The surface this nanobody came to cover was a mostly helical face of the sulfurtransferase TusE from Clostridia, together with the loop at the protein's N-terminus. It offered a mixture of charged and hydrophobic side chains. All structures and all gains or losses in binding described here were computed, and none was checked by measurement.

Target sequence: MLPPVEQREAIKAKAEQRGINLTEDHWRLIEVSYAYYQKHQTICTLRKLIKLSGLEKKRIYQLFPGNPIGEISQITGLPMPKEC

Starting nanobody: QVQLVESGGGLVQAGGSLRLSCAASRSTFPILLWGWYRQAPGKQRELVADIWDNGVKDYADSVKGRFTIARDNAKNTAYLQMNSLKPEDTAVYYCNAFGSRYSGGALWGQGTQVTVSS

Backbone model:
């Protein structure tokens, strides 16, 4: 699920502040993360993001360099997965 | 305005089968994720199964091997085949749908009762 239109503008602004211009592939990853969060009450792991988005790991790192899950969390406000 | 219409619920004996359907009326937007939830009296609503637009499926542990979720994108319809039903499956079953990046929030059906007698 994508966030409401008003929240999408906020996400876009946060991404721009982080040097990321959101493309169709970025929004695919964001929408999968939102839908997963609604289901599981946590943002998905990288392994799940690859599977659910249909995008390869290399592409995901091209879209969100460094820490893709962390970047998505920062721009969306979705909480990070719990790591032990 | 898009609405979800559930059908296929009813009363069935333990060990029986039911097939639930959920159709989106007049939808022009792709559905990213179909889900089936259930709520038994006195319990919290729980996810039963979901299916993503690329065909990836997930099931609650309690229904794995007995329930099968499917979708027909041309008809904007999701199905839940429920086999080997148990009294513990008695609940109101709700479908919901999450649209693509251009839709609003989740859509929910009004629910359909499934009752499994011993």
């Amino acid at each position: 699920m994508l966030p409401p239109v008003e929240q999408r503008e906020a996400i876009k602004a946060k991404a721009e502040q982080r040097g990321i211009n959101l493309t169709e592939d970025h929004w695919r990853l964001i929408e999968v993360s939102y839908a997963y969060y609604q289901k599981h009450q946590t943002i998905c792991t990288l392994r799940k993001l690859i599977k659910l988005s249909g995008l390869e790991k290399k592409r995901i790192y091209q879209l969100f360099p460094g820490n893709p899950i962390g970047e998505i969390s920062q721009i969306t406000g979705l909480p990070m997965p719990k790591e032990c | 305005q898009v609405q979800l219409v559930e059908s296929g619920g009813g009363l069935v004996q333990a060990g029986g089968s039911l097939r639930l359907s959920c159709a989106a009326s007049r939808s022009t937007f792709p559905i990213l994720l179909w889900g089936w939830y259930r709520q038994a009296p006195g319990k919290q609503r729980e996810l039963v199964a979901d299916i993503w637009d690329n065909g990836v499926k997930d099931y609650a542990d309690s229904v794995k091997g007995r329930f099968t979720i499917a979708r027909d994108n041309a008809k904007n319809t999701a199905y839940l085949q429920m086999n080997s039903l148990k009294p513990e499956d008695t609940a109101v079953y709700y479908c919901n749908a999450f649209g693509s990046r251009y839709s609003g929030g989740a859509l929910w059906g009004q629910g359909t009762q499934v009752t499994v007698s011993s």

Numbering runs sequentially along each chain rather than following an antibody scheme. In each round a script mutated the parent sequence, the best design so far, and only an improved variant replaced it. Mutations always refer to the nanobody.

## Round 1: D50->G/S100->Y

D50 in CDR2 and S100 in CDR3 had no assignable partners, because the starting nanobody could not be placed reliably on the target. The D50->G/S100->Y variant was predicted to bind less avidly than the parent sequence. Its position was also uncertain, so neither the lost charge nor the added ring could be blamed.

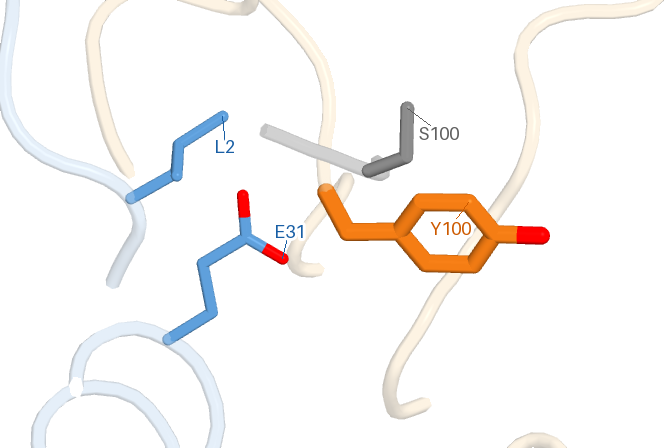
S100->Y near target L2 and E31, with the old side chain gray, the new one orange and target residues blue. The close-ups each come from a single predicted structure, whose polar contacts are dashed; only those that persist from model to model count as bonds in the text.

## Round 2: S100->D

The same serine, with no known contacts, became an acid. Against the parent sequence, S100->D likely lost on binding. No dependable pose emerged to explain why.

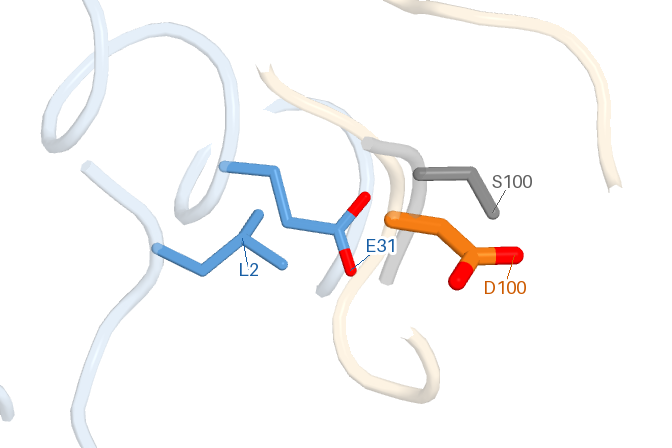
S100->D near target L2 and E31.

## Round 3: R101->S

R101 in CDR3, also without known partners, gave up its charge and most of its length. Modelled binding moved downward. The complex remained ill-defined, but simply shortening this arginine evidently did not help.

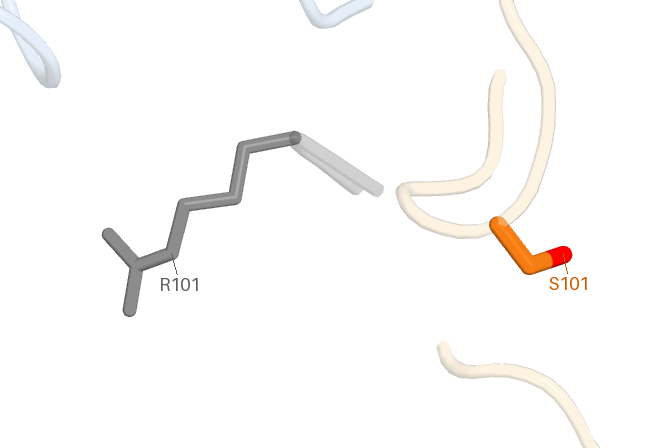
R101->S in overlaid binders, with no target residue close enough to draw.

## Round 4: L32->G/R101->F

L32 in CDR1 lost its side chain while R101 became aromatic; neither had established contacts. This variant was expected to bind less avidly than the parent sequence. Without a credible pose, the two effects could not be separated.

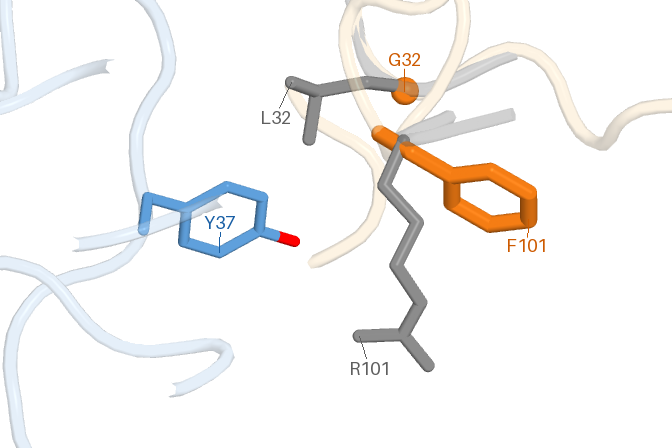
L32->G/R101->F in overlaid binders, with target Y37.

## Round 5: L32->N

L32, its partners still unknown, became a polar residue of similar size. The mutation likely lost on binding. No contacts could be trusted, although both losses involving this position were consistent with a preference for a hydrophobic side chain.

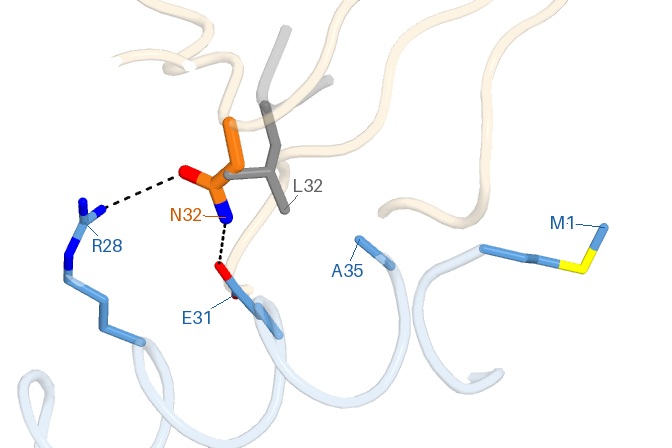
L32->N near target M1, R28, E31 and A35.

## Round 6: F98->I/S100->L

Two CDR3 residues without defined contacts, F98 and S100, became aliphatic. Predicted binding moved sharply upward, and the variant became the parent sequence.

A credible pose now appeared, with I98 against target M1 and A35 and L100 just brushing target R28 and E31. Isoleucine may have fitted beside the small alanine better than a ring did, but neither mutation was tested alone.

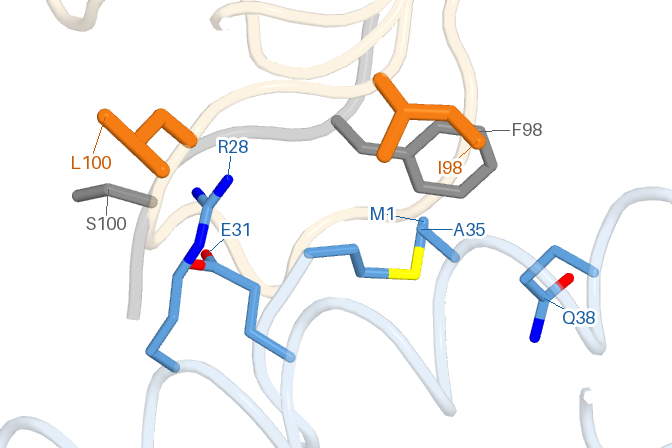
F98->I/S100->L near target M1, R28, E31, A35 and Q38.

## Round 7: W52->Y

W52 in CDR2 lay across target V32, A35, Y36 and L52. The W52->Y variant was predicted to bind far less avidly than the parent sequence, and it could no longer be placed reliably. Tyrosine's smaller, hydroxyl-bearing ring probably could not cover this hydrophobic patch as the broad indole had.

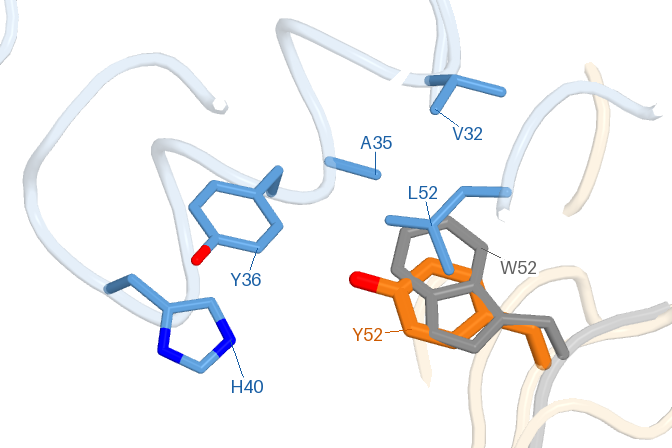
W52->Y among target V32, A35, Y36, H40 and L52.

## Round 8: R101->G/S103->L

In CDR3, R101 touched target L2 and made a backbone hydrogen bond to target E31, while S103 only grazed target L2, P3, P4 and R8. Against the parent sequence, R101->G/S103->L likely won on binding by a wide margin, and both mutations were carried forward.

G101 kept the bond to E31. L103 nestled among target P4, Q7, R8, I11, E31 and Y34, adding its own backbone hydrogen bond to E31. The loop also shifted: G99 and Y102 lost backbone bonds to the target's N-terminus and I98 left M1, while Y102 settled against M1 and L2, and L100 against E31. Leucine plausibly filled a pocket that serine could not, with glycine perhaps letting the loop bend, though their contributions were not isolated.

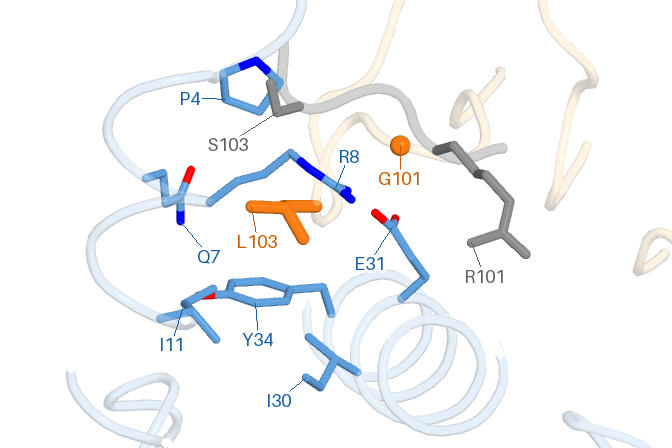
R101->G/S103->L in overlaid binders, with target P4, Q7, R8, I11, E31 and Y34.

## Round 9: L33->N

L33 in CDR1 rested against target K39. After L33->N, computed binding moved upward, and the mutation joined the parent sequence.

N33 preserved the contact and added a hydrogen bond to K39, and binder I98 now reached that lysine too. An amide can accept a hydrogen bond from lysine's charged tip, which leucine cannot, and this probably explained the gain.

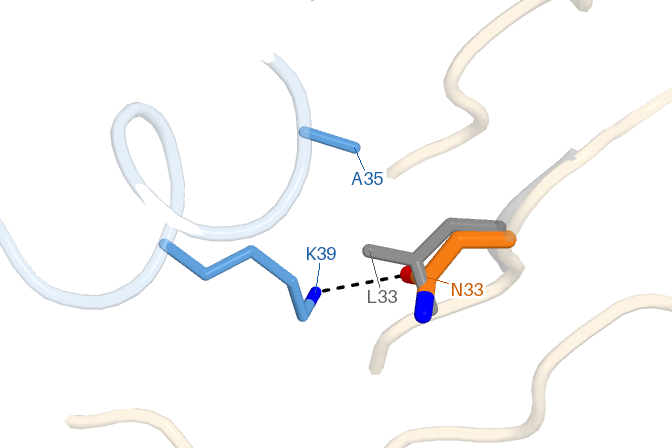
L33->N beside target A35 and K39.

## Round 10: I98->F/Y102->I

I98 contacted target A35, Q38 and K39, and Y102 covered target M1, L2 and P3. The I98->F/Y102->I variant was expected to bind much less avidly than the parent sequence.

The restored F98 reached only A35, and I102 met target W27 instead of the N-terminus. Binder Y37 lost its hydrogen bond to K39, while binder F29 parted from M1 and L100 from E31. Either mutation could have displaced the loop.

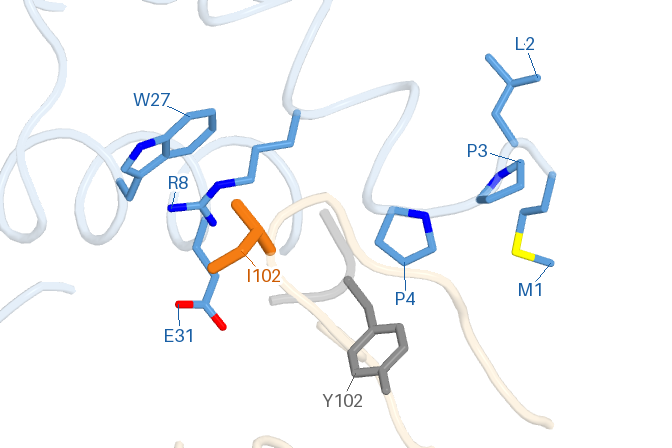
Y102->I near target M1, L2, P3 and W27.

## Round 11: D53->L

D53 in CDR2 formed a salt bridge with target R28. Against the parent sequence, D53->L likely lost heavily on binding. The pose became unreliable, suggesting that this charge pair, which leucine cannot form, helped anchor the nanobody.

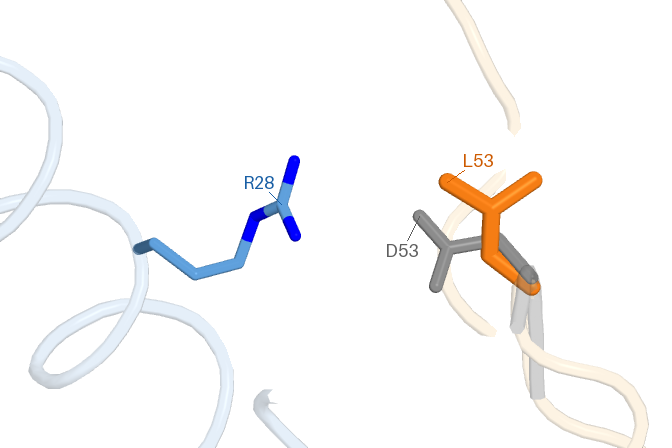
D53->L beside target R28.

## Round 12: G35->Q/L103->I

Binder G35 lay just within reach of target K39. L103 sat among target P4, Q7, R8, I11 and Y34, with its backbone bonded to E31. Modelled binding fell steeply after the double mutation, and no trustworthy pose remained. Glutamine may have crowded the lysine, or isoleucine, which branches closer to the backbone, may have fitted the pocket poorly.

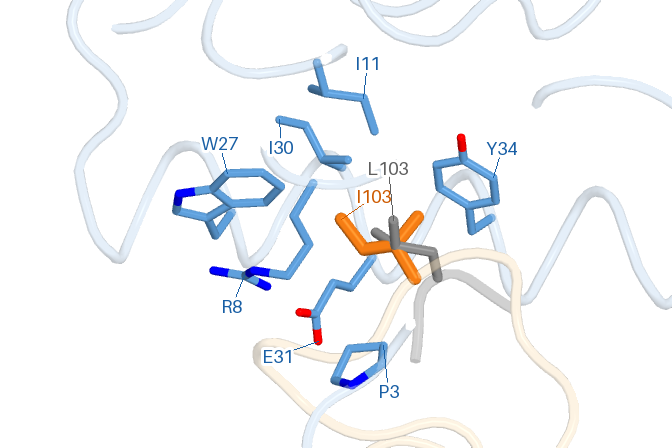
L103->I among target R8, I11, W27, I30, E31 and Y34.

## Round 13: G104->H

G104 in CDR3 skimmed target E31, Y34, A35 and Q38. The G104->H variant was predicted to bind less avidly than the parent sequence.

H104 touched target M1 and L103 gained contact with E31, but binder F29 lost M1, and Y102 lost M1 and L2. There was probably little room for a side chain against the helix, so the ring disturbed the contacts at the N-terminus.

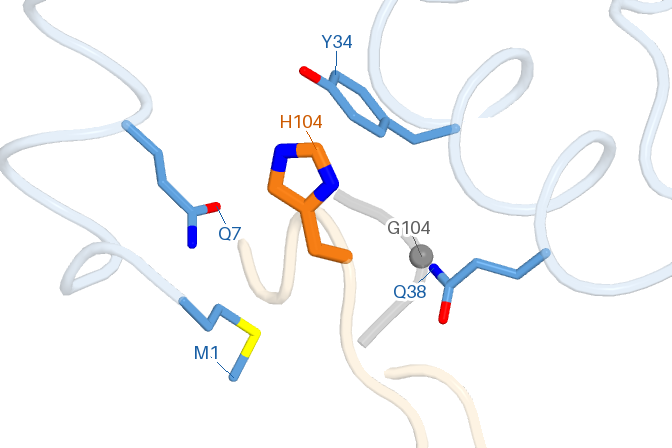
G104->H in overlaid binders, with target M1, Q7, Y34 and Q38.

## Round 14: D53->E/G101->I

D53 paired with target R28, and G101 bonded through its backbone to target E31. This pair of mutations likely lost badly on binding, and the nanobody's placement became uncertain. Glutamate kept the charge but may have been too long, or isoleucine may have hindered a backbone shape open to glycine.

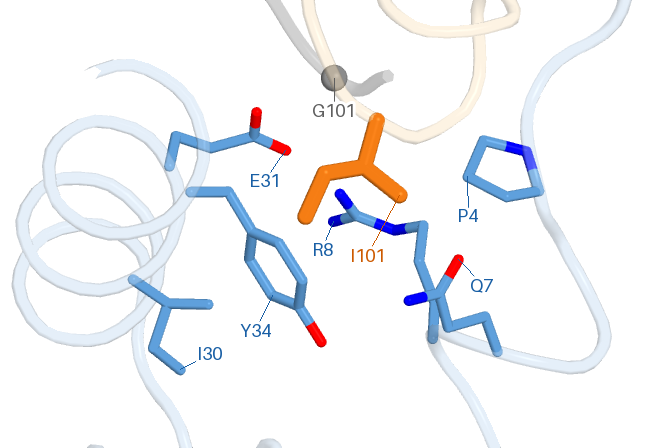
G101->I laid onto the earlier pose, near target P4, Q7, R8, E31 and Y34.

## Round 15: N54->W/V56->Q

In CDR2, N54 hydrogen-bonded to the backbone of target K51 and L52, and V56 leaned on the same residues. Computed binding moved far downward after N54->W/V56->Q.

W54 kept the bond to L52 and touched target L52 and G54, but lost the bond to K51; Q56 contacted only K51. Binder F29 left M1. A new salt bridge from binder D58 to K51 and contact between L103 and E31 did not compensate. The smaller originals perhaps fitted this helix end more closely.

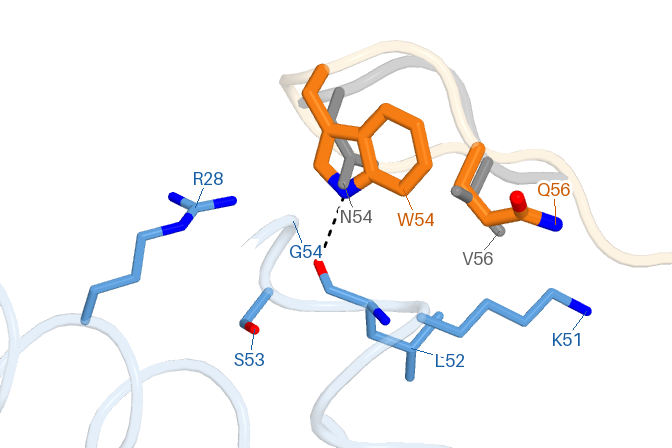
N54->W/V56->Q near target R28, K51, L52, S53 and G54.

## Round 16: Y102->I/A106->P

Y102 covered target M1, L2 and P3, while A106 in CDR3 lightly touched target M1 and Q38. The variant was expected to bind less avidly than the parent sequence.

I102 only grazed target P4 and E31, and P106 only Q38. Binder F29, L32 and W52 lost contact with M1, E31 and V32, respectively. Losing the ring plausibly loosened the fit, although proline's rigidity could also have contributed.

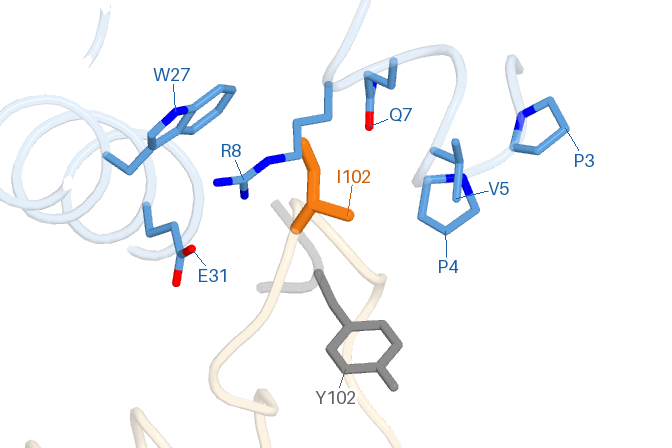
Y102->I near target P3, P4, R8, W27 and E31.

## Round 17: Y102->V/A106->P

Here Y102, lying over target M1 to P3, became valine, and A106, just touching M1 and Q38, again became proline. Against the parent sequence, the pair likely lost on binding.

V102 merely brushed target E31, and P106 brushed Q38. Binder F29 lost M1, L100 lost E31 and L103 lost P4. Every aliphatic replacement at 102 had given up the contacts with M1 to P3, which argued for tyrosine, though each came with a second mutation.

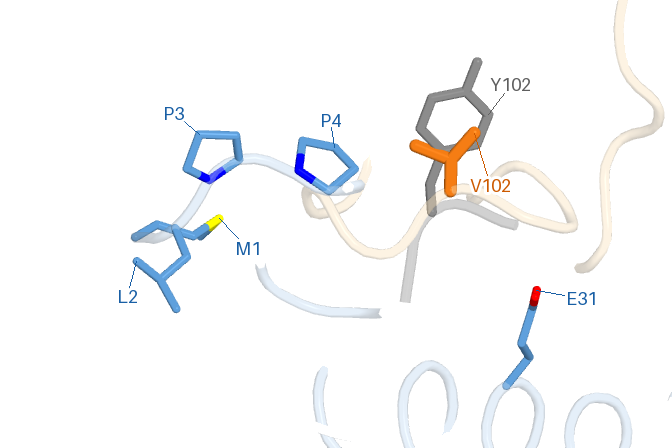
Y102->V near target M1, L2, P3, P4 and E31.

## Round 18: L103->V/G104->L

L103 occupied the pocket bounded by target P4, Q7, R8, I11 and Y34, and G104 skimmed the helix from E31 to Q38. Predicted binding dropped sharply after L103->V/G104->L.

V103 made no lasting target contact. L104, like histidine before it, touched M1 while F29 and Y102 lost contacts at the N-terminus. A shorter side chain at the pocket and added bulk beside it probably both hurt.

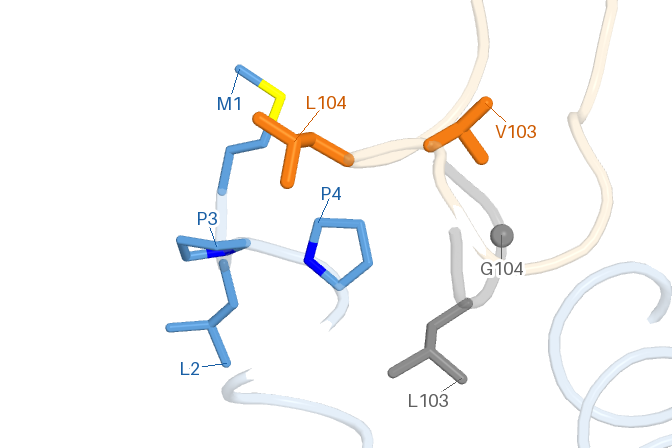
L103->V/G104->L in overlaid binders, with target M1, L2, P3 and P4.

## What the target wants

The best design came from round 9 and carried L33->N/F98->I/S100->L/R101->G/S103->L. It was predicted to bind far better than the start, with a well-defined interface.

Final nanobody: QVQLVESGGGLVQAGGSLRLSCAASRSTFPILNWGWYRQAPGKQRELVADIWDNGVKDYADSVKGRFTIARDNAKNTAYLQMNSLKPEDTAVYYCNAIGLGYLGGALWGQGTQVTVSS

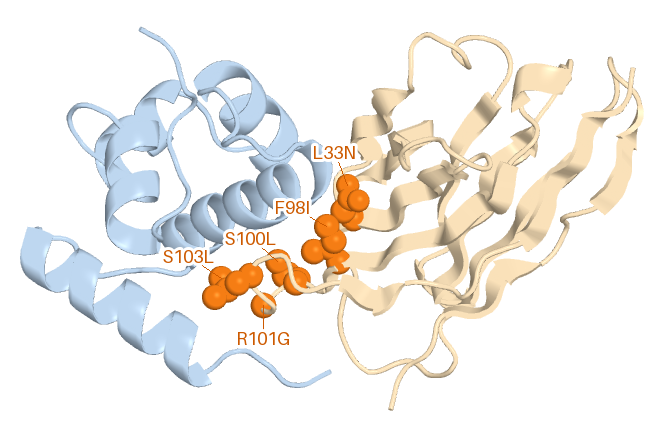
The final complex, with the target pale blue, the binder pale orange and side chains that differ from the start as orange spheres.

The predictions favored hydrophobic side chains of particular shapes: tryptophan at binder position 52 over target V32, A35, Y36 and L52, leucine at 103 in the pocket by I11 and Y34, and tyrosine at 102 over the N-terminus. I98 and L100 lined the helix, while the backbone at 101 and 103 bonded to target E31.

They also favored polar partners for the target's basic residues. Binder D53 paired with R28, and K39 received hydrogen bonds from binder N33 and Y37 and a salt bridge from D50. Binder N54 and V56 held the helix end at K51 and L52.

Single mutations argued against shrinking W52, making D53 hydrophobic or adding bulk at G104. With less certainty, paired mutations argued against isoleucine or valine at 102 and 103, a ring at 98, and larger residues at 35, 54, 56 and 101.